The target was a bacterial STAS domain-containing protein.

Target sequence: MSDFNVEIIQTGKVTVVRTQGYLDDIGGKVFREKCLEIIGKGQFYFVFNLEKTPVINSTGLSTLLDIMVQIIDYNEGEVAITGLSKLTQTALQMTGVMTLCEAYPTEDEAVAAIAEAAG

Starting minibinder sequence: SFIEEILELERQVNRVIRVVRRRIKETEREIAEAIARGGGGEDGEELERLQNKHKQQHNLLAFLLTPLQTLIRQRQ

Modelled complex:
């Protein structure tokens, strides 16, 4: 029930959020709480690593989109995603989610891209 | 409480809808500007890219409206 977890790794200006568990209504609430704490500290350059998040339902995706919009549109930040399975990547592309952010094959590539955007 | 959680999700979805609608209008402006520049050659490739982006933004909007309709039904 409460087995959704995040690991936060700060590397320079880049904040890496590694999720574990399902990004659904319960996991989405935990994810949002942690991301808002980081945003509140003035950090706006994120990598979301979903390698250990095999399932994202519509509720979890809506919460992810809301967090991305707050980072990008309200705080002029940047978001990259990594760790997508082929199934999850296809679903995000078909729903138009990838109009907001870029996906990268590895966390290192995502971090490098976001670090460059942060300057 | 359960009701507070539903209301918060509704706020989240509505916030994203407002942003996506704004981005759609921005993309429509870019499309109009590309057409005004002639739309051929490199401008034609940019126009096609913008039109595809516009379509994907409408897909995202449609996705966002589906959860909102579900929440409205649950409140009845």
């Amino acid at each position: 029930m409460s087995d959704f977890n995040v690991e936060i790794i700060q590397t320079g200006k880049v904040t890496v959020v590694r999720t574990q568990g399902y990004l659904d209504d319960i996991g989405g609430k935990v994810f949002r709480e942690k991301c808002l704490e980081i945003i509140g500290k003035g950090q706006f350059y994120f990598v979301f690593n979903l390698e250990k998040t095999p399932v994202i339902n519509s509720t979890g995706l809506s919460t992810l989109l809301d967090i991305m919009v707050q980072i990008i549109d309200y705080n002029e930040g940047e978001v990259a995603i990594t760790g997508l399975s082929k199934l999850t990547q296809t679903a995000l592309q078909m729903t138009g989610v990838m109009t907001l952010c870029e996906a990268y094959p590895t966390e290192d590539e995502a971090v490098a891209a976001i670090a460059e955007a942060a300057g | 409480s359960f009701i507070e959680e539903i209301l918060e999700l509704e706020r989240q979805v509505n916030r994203v809808i407002r942003v996506v609608r704004r981005r759609i209008k921005e993309t429509e402006r870019e499309i109009a500007e590309a057409i005004a520049r002639g739309g051929g050659g490199e401008d034609g490739e940019e126009l096609e890219r913008l039109q595809n982006k516009h379509k994907q933004q409408h897909n995202l909007l449609a996705f966002l409206l589906t959860p909102l309709q579900t929440l409205i039904r649950q409140r009845q």

All structures here were computed rather than measured, as was every verdict on whether a substitution strengthened, weakened or maintained binding.

The first variant, Ala32Glu, changed a residue in the binder's first helix that had no lasting contact with the target. Predicted stability was essentially unchanged, and the starting design remained the running best. The glutamate found no partner either.

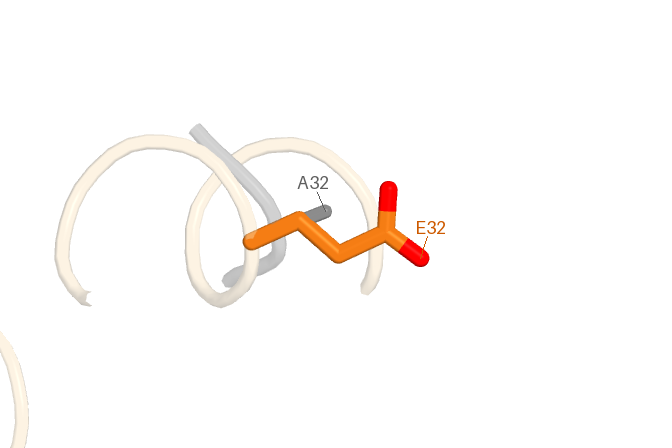
Ala32Glu, with no target residue near enough to draw; close-ups show old side chains in gray, new ones in orange and target residues in blue. Dashes in these pictures mark polar contacts in a single prediction; the description keeps to bonds found in a majority of the models.

In Gln12Arg/Asn59Glu, the original glutamine lay against target Arg32 and Asp66 and hydrogen-bonded to Thr63, while the second-helix asparagine grazed target Met94 and Thr95. The pair was predicted to destabilize the complex severely, and could not be placed reliably on the target. A new arginine beside target Arg32 may have been repelled, but neither substitution was tested alone.

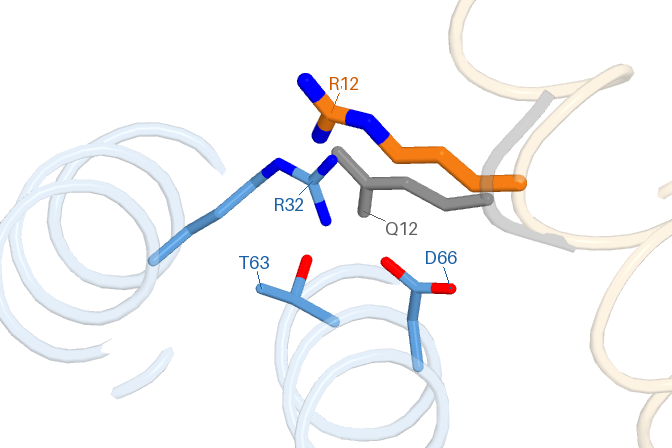
Gln12Arg with target Arg32, Thr63 and Asp66.

Arg23Glu/Leu60Ser replaced an arginine that paired with target Asp73 and touched Leu100, and a leucine that rested on target Leu65, Gly96 and Val97, its backbone hydrogen-bonded to that of Thr95. A large destabilization was predicted, with no dependable binding arrangement. Glutamate could repel Asp73, and serine could leave a nonpolar patch uncovered.

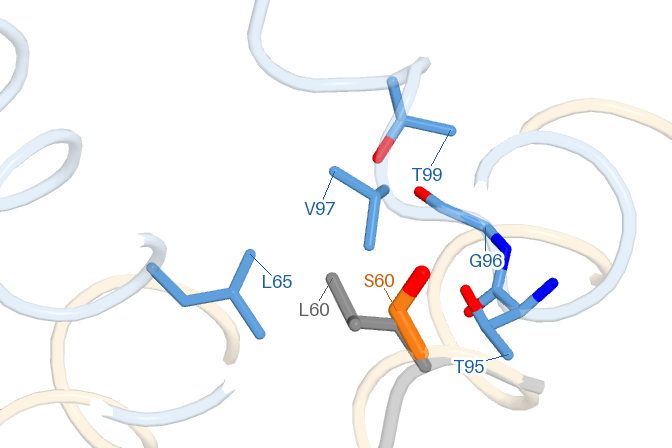
Leu60Ser, overlaid on the earlier design's pose, with target Leu65, Thr95, Gly96, Val97 and Thr99.

Leu9Gln altered a first-helix leucine that leaned on target Thr59. It was predicted to stabilize the complex and became the running best. The glutamine only brushed Thr59, while binder Phe63 gained contact with target Thr95. A polar side chain may suit this hydroxyl-rich surface, although no new hydrogen bond appeared.

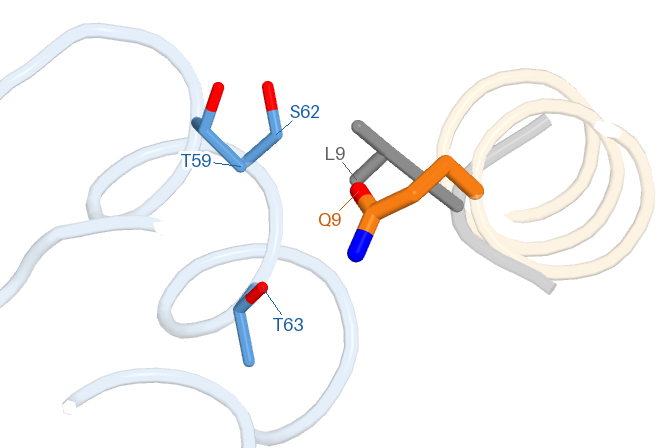
Leu9Gln with target Thr59, Ser62 and Thr63.

Gln57Leu changed a second-helix residue lying against target Thr99. The complex was predicted to be about as stable as the running best, so the substitution was not retained. Leucine made the same contact, which apparently did not need an amide.

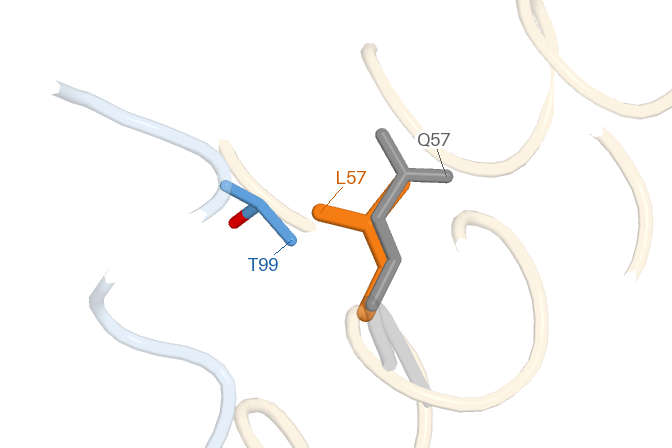
Gln57Leu with target Thr99.

Arg15Val removed an arginine that formed a salt bridge with target Asp66 and lay against Tyr74, though close to the positive charge of target Arg32. This was predicted to destabilize the complex greatly. Valine kept only the Tyr74 contact, suggesting that the salt bridge was worth more than relief from repulsion.

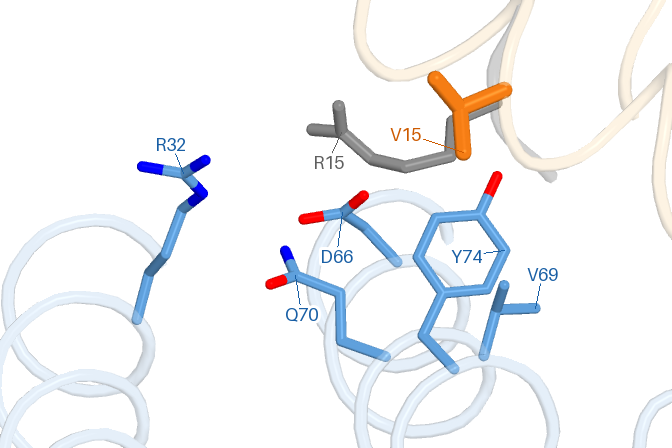
Arg15Val with target Arg32, Asp66, Val69, Gln70 and Tyr74.

Glu8Ser/Arg15Gln changed the same arginine together with a glutamate that paired with target Arg32. Predicted stability fell far below that of the running best. Serine had no regular partner, and glutamine only skimmed target Asp66 and Tyr74. The lost salt bridges were the likely cause, though their shares could not be separated.

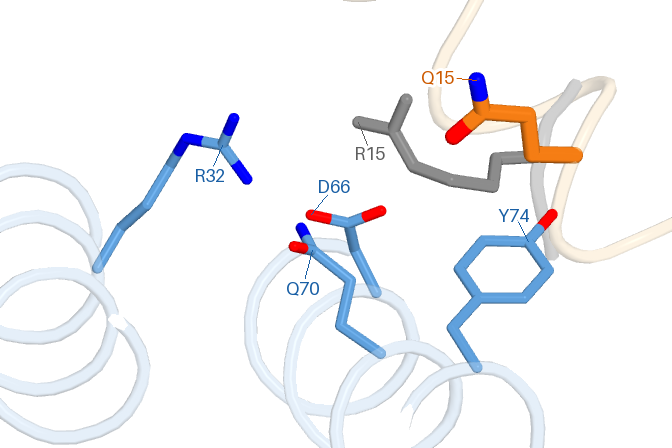
Arg15Gln with target Arg32, Asp66, Gln70 and Tyr74.

Val19Phe enlarged a first-helix residue that sat against target Val69 and Asp73. It was predicted to leave stability about the same and was not kept. The ring also reached target Leu100, but binder Arg23 lost its hold on Asp73 and Leu100, so gain and loss may have cancelled.

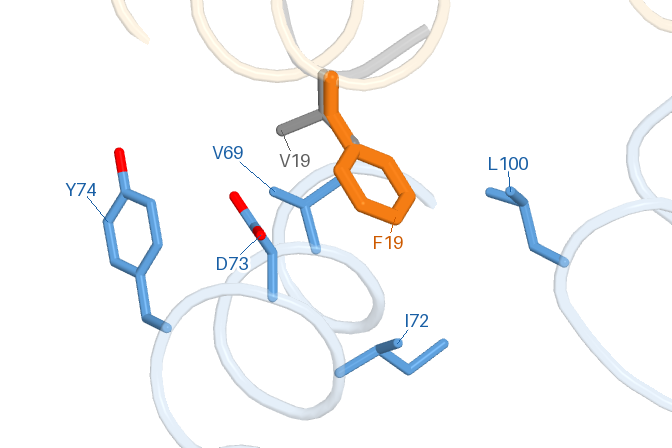
Val19Phe with target Val69, Ile72, Asp73, Tyr74 and Leu100.

Val19Leu/Leu60Phe changed that valine along with the leucine then touching target Thr95, Gly96, Val97 and Leu100. The prediction was a severe destabilization, and the binder's placement became uncertain. Since position 19 had accepted a larger residue, crowding by Phe60 against the target's Gly96 loop was a plausible but unproven cause.

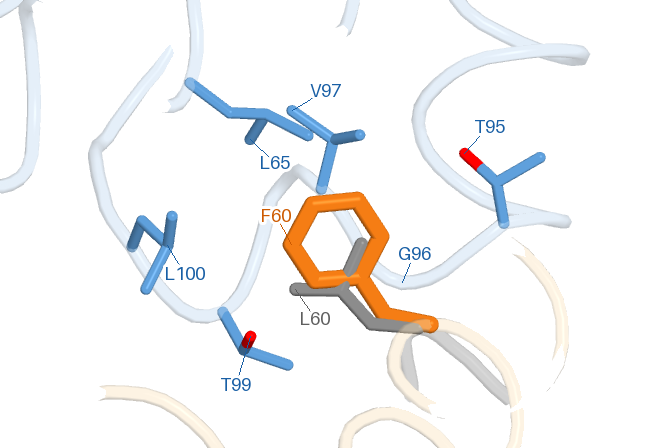
Leu60Phe, overlaid on the earlier design's pose, with target Leu65, Thr95, Gly96, Val97, Thr99 and Leu100.

Arg23His replaced the arginine that met target Asp73 and Leu100. No appreciable change in stability was predicted, and the running best stood. Histidine lost the Leu100 contact but hydrogen-bonded to Asp73, suggesting that this salt bridge was dispensable.

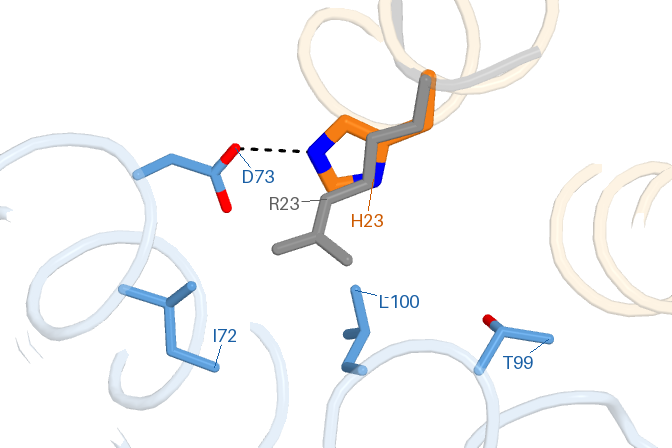
Arg23His with target Ile72, Asp73, Thr99 and Leu100.

Arg15Asp reversed the charge of the residue that paired with target Asp66 and touched Tyr74. It was predicted to destabilize the complex, though less than valine had. Aspartate lost the salt bridge but stayed against Tyr74 and hydrogen-bonded to it, which perhaps softened the loss.

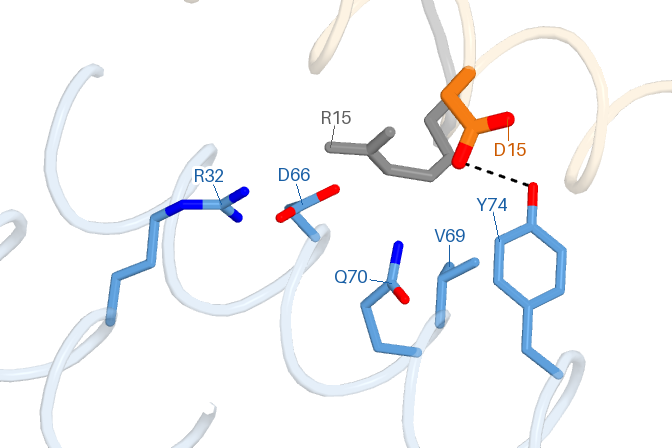
Arg15Asp with target Arg32, Asp66, Val69, Gln70 and Tyr74.

Val19Phe/Arg23Lys changed neighbors on the first helix that both touched target Asp73, the valine also meeting Val69 and the arginine Leu100. Predicted stability roughly matched the running best, and neither substitution was adopted. Phenylalanine again reached Leu100, while lysine made no persistent contact, further suggesting that position 23 contributed modestly.

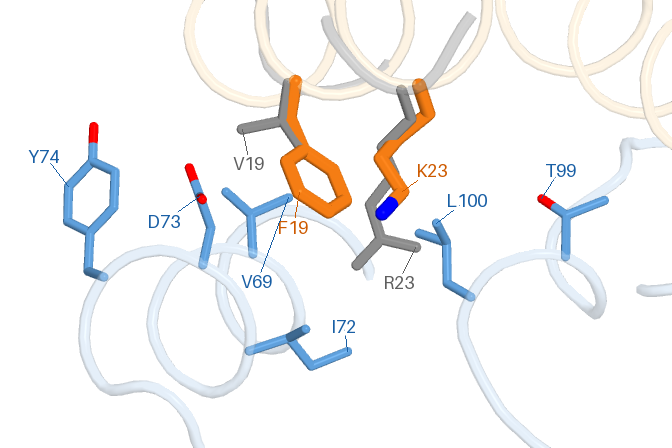
Val19Phe/Arg23Lys with target Val69, Ile72, Asp73, Tyr74, Thr99 and Leu100.

Glu5Asp/Gln57Leu shortened the glutamate that paired with target Lys29 and replaced the glutamine beside target Thr99. Together they were predicted to stabilize the complex, and both joined Leu9Gln in the running best. Both contacts survived, and binder Gln9 settled against target Thr59. Because Gln57Leu alone had been neutral, the gain probably came from Asp5 or the combination, but the contacts did not clearly explain it.

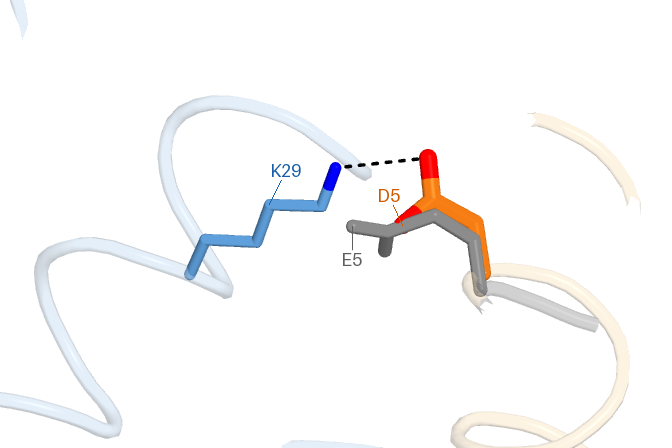
Glu5Asp with target Lys29.

Pro67His replaced a second-helix proline that had no consistent contact with the target. This variant was predicted to stabilize the complex further and became the running best. Histidine lay against target Ser58 and Thr59 and hydrogen-bonded to Ser62. Binder Phe63 gained contact with target Ser58 and Leu65, and binder Leu60 traded target Val97 and Leu100 for Leu65. The polar ring probably extended the interface, and removing proline may also have steadied the helix.

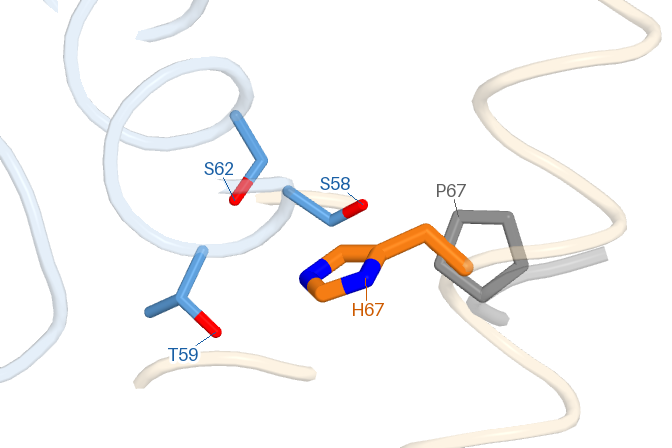
Pro67His with target Ser58, Thr59 and Ser62.

Gln9Leu/Phe63Gln reverted a glutamine lightly touching target Thr59, Ser62 and Thr63, and replaced a phenylalanine nestled against target Ser58, Leu61 and Leu65. The pair was predicted to destabilize the complex sharply. Leucine again rested on Thr59, while Gln63 moved to target Thr95 and hydrogen-bonded to the Met94 backbone. Binder Leu60 also lost contact with Leu65. Uncovering the target's leucines probably added to the cost of undoing an earlier gain.

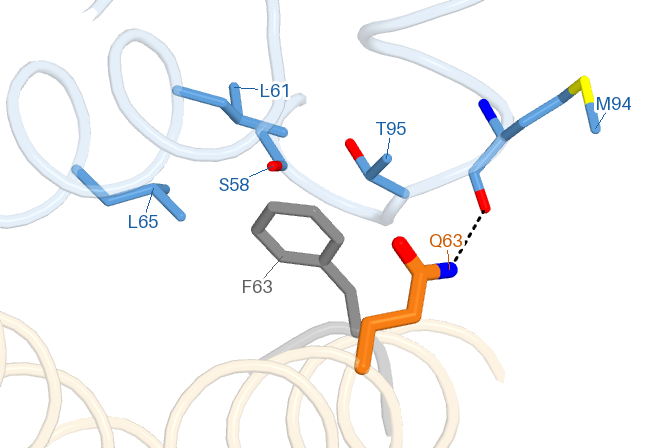
Phe63Gln with target Ser58, Leu61, Leu65, Met94 and Thr95.

Arg15Asp/Arg23Val removed the arginines that paired with target Asp66 and Asp73 and touched Tyr74 and Leu100, respectively. A large loss of stability was predicted. Asp15 hydrogen-bonded to Tyr74, as did binder Arg18, but sat near the negative Asp66, and Val23 made no lasting contact. The new hydrogen bonds apparently could not offset repulsion and the missing salt bridges.

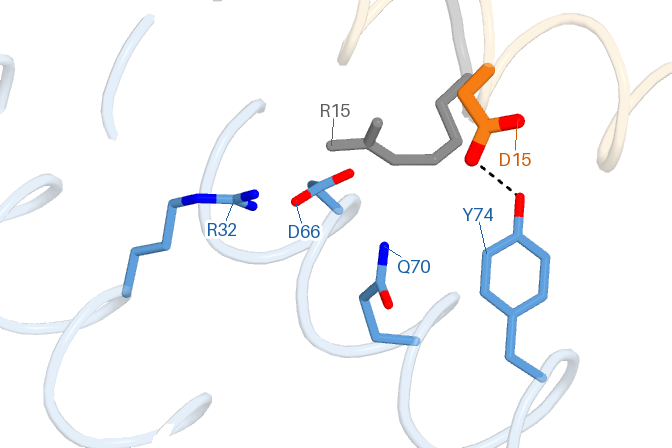
Arg15Asp with target Arg32, Asp66, Gln70 and Tyr74.

Val16Leu lengthened a first-helix side chain seated against target Leu65, Asp66 and Val69. The substitution was predicted to destabilize the complex. Leucine touched the same residues, but binder Arg22 lost its salt bridge to target Asp73, so the extra bulk may have nudged the helix away.

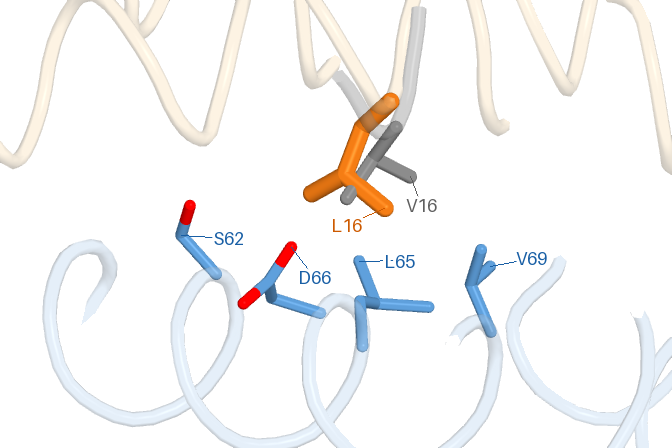
Val16Leu with target Ser62, Leu65, Asp66 and Val69.

Leu60Ile changed the leucine now resting on target Leu65, Thr95 and Gly96. Stability was predicted to be largely unaffected, and leucine stayed. Isoleucine preserved the backbone hydrogen bond to Thr95, kept against Leu65 and Gly96, and reached target Leu100. An aliphatic side chain of the same size seemed to serve equally well.

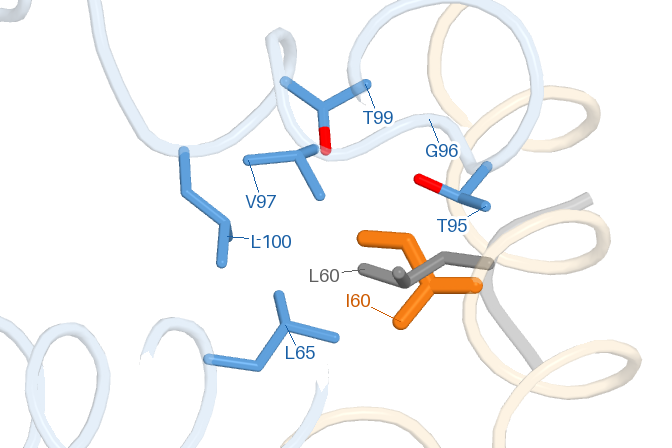
Leu60Ile with target Leu65, Thr95, Gly96, Val97, Thr99 and Leu100.

The best design overall carried Glu5Asp/Leu9Gln/Gln57Leu/Pro67His. It was predicted to form a far more stable complex than the starting design, with a confidently modelled interface.

Final sequence: SFIEDILEQERQVNRVIRVVRRRIKETEREIAEAIARGGGGEDGEELERLQNKHKQLHNLLAFLLTHLQTLIRQRQ

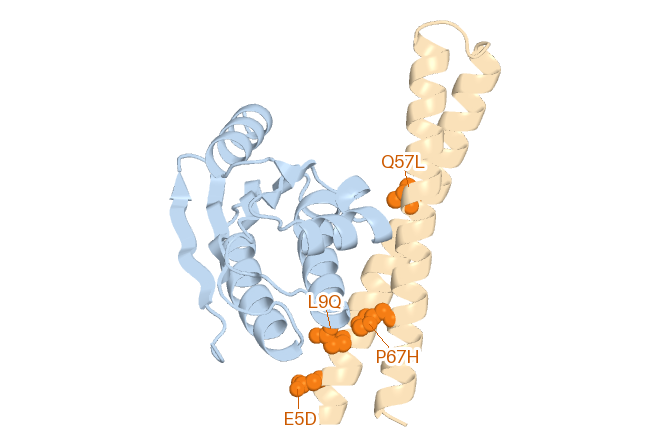
The final complex, with the target in pale blue, the binder in pale orange and side chains differing from the start as orange spheres.

The predictions favored a binder that covered the target's nonpolar surface around Leu61, Leu65, Val69 and the Gly96 loop with well-fitted side chains: a compact valine at binder position 16, leucine or isoleucine at 60, and phenylalanine at 63. Around these, they favored complementary charges, most clearly binder Arg15 opposite target Asp66. The best design also kept acidic residues at 5 and 8 facing target Lys29 and Arg32, and binder Arg22 facing Asp73. Along the target's serine and threonine patch, polar residues were preferred, with glutamine at binder position 9 and a hydrogen-bonding histidine at 67. Binder positions 19, 23 and 57 allowed some variety.

The predictions argued against replacing binder Arg15 or enlarging Val16. They also disfavored arginine at 12, glutamate at 23 or 59, serine at 8, serine or phenylalanine at 60, and glutamine at 63, though less certainly, since each was seen only alongside another substitution.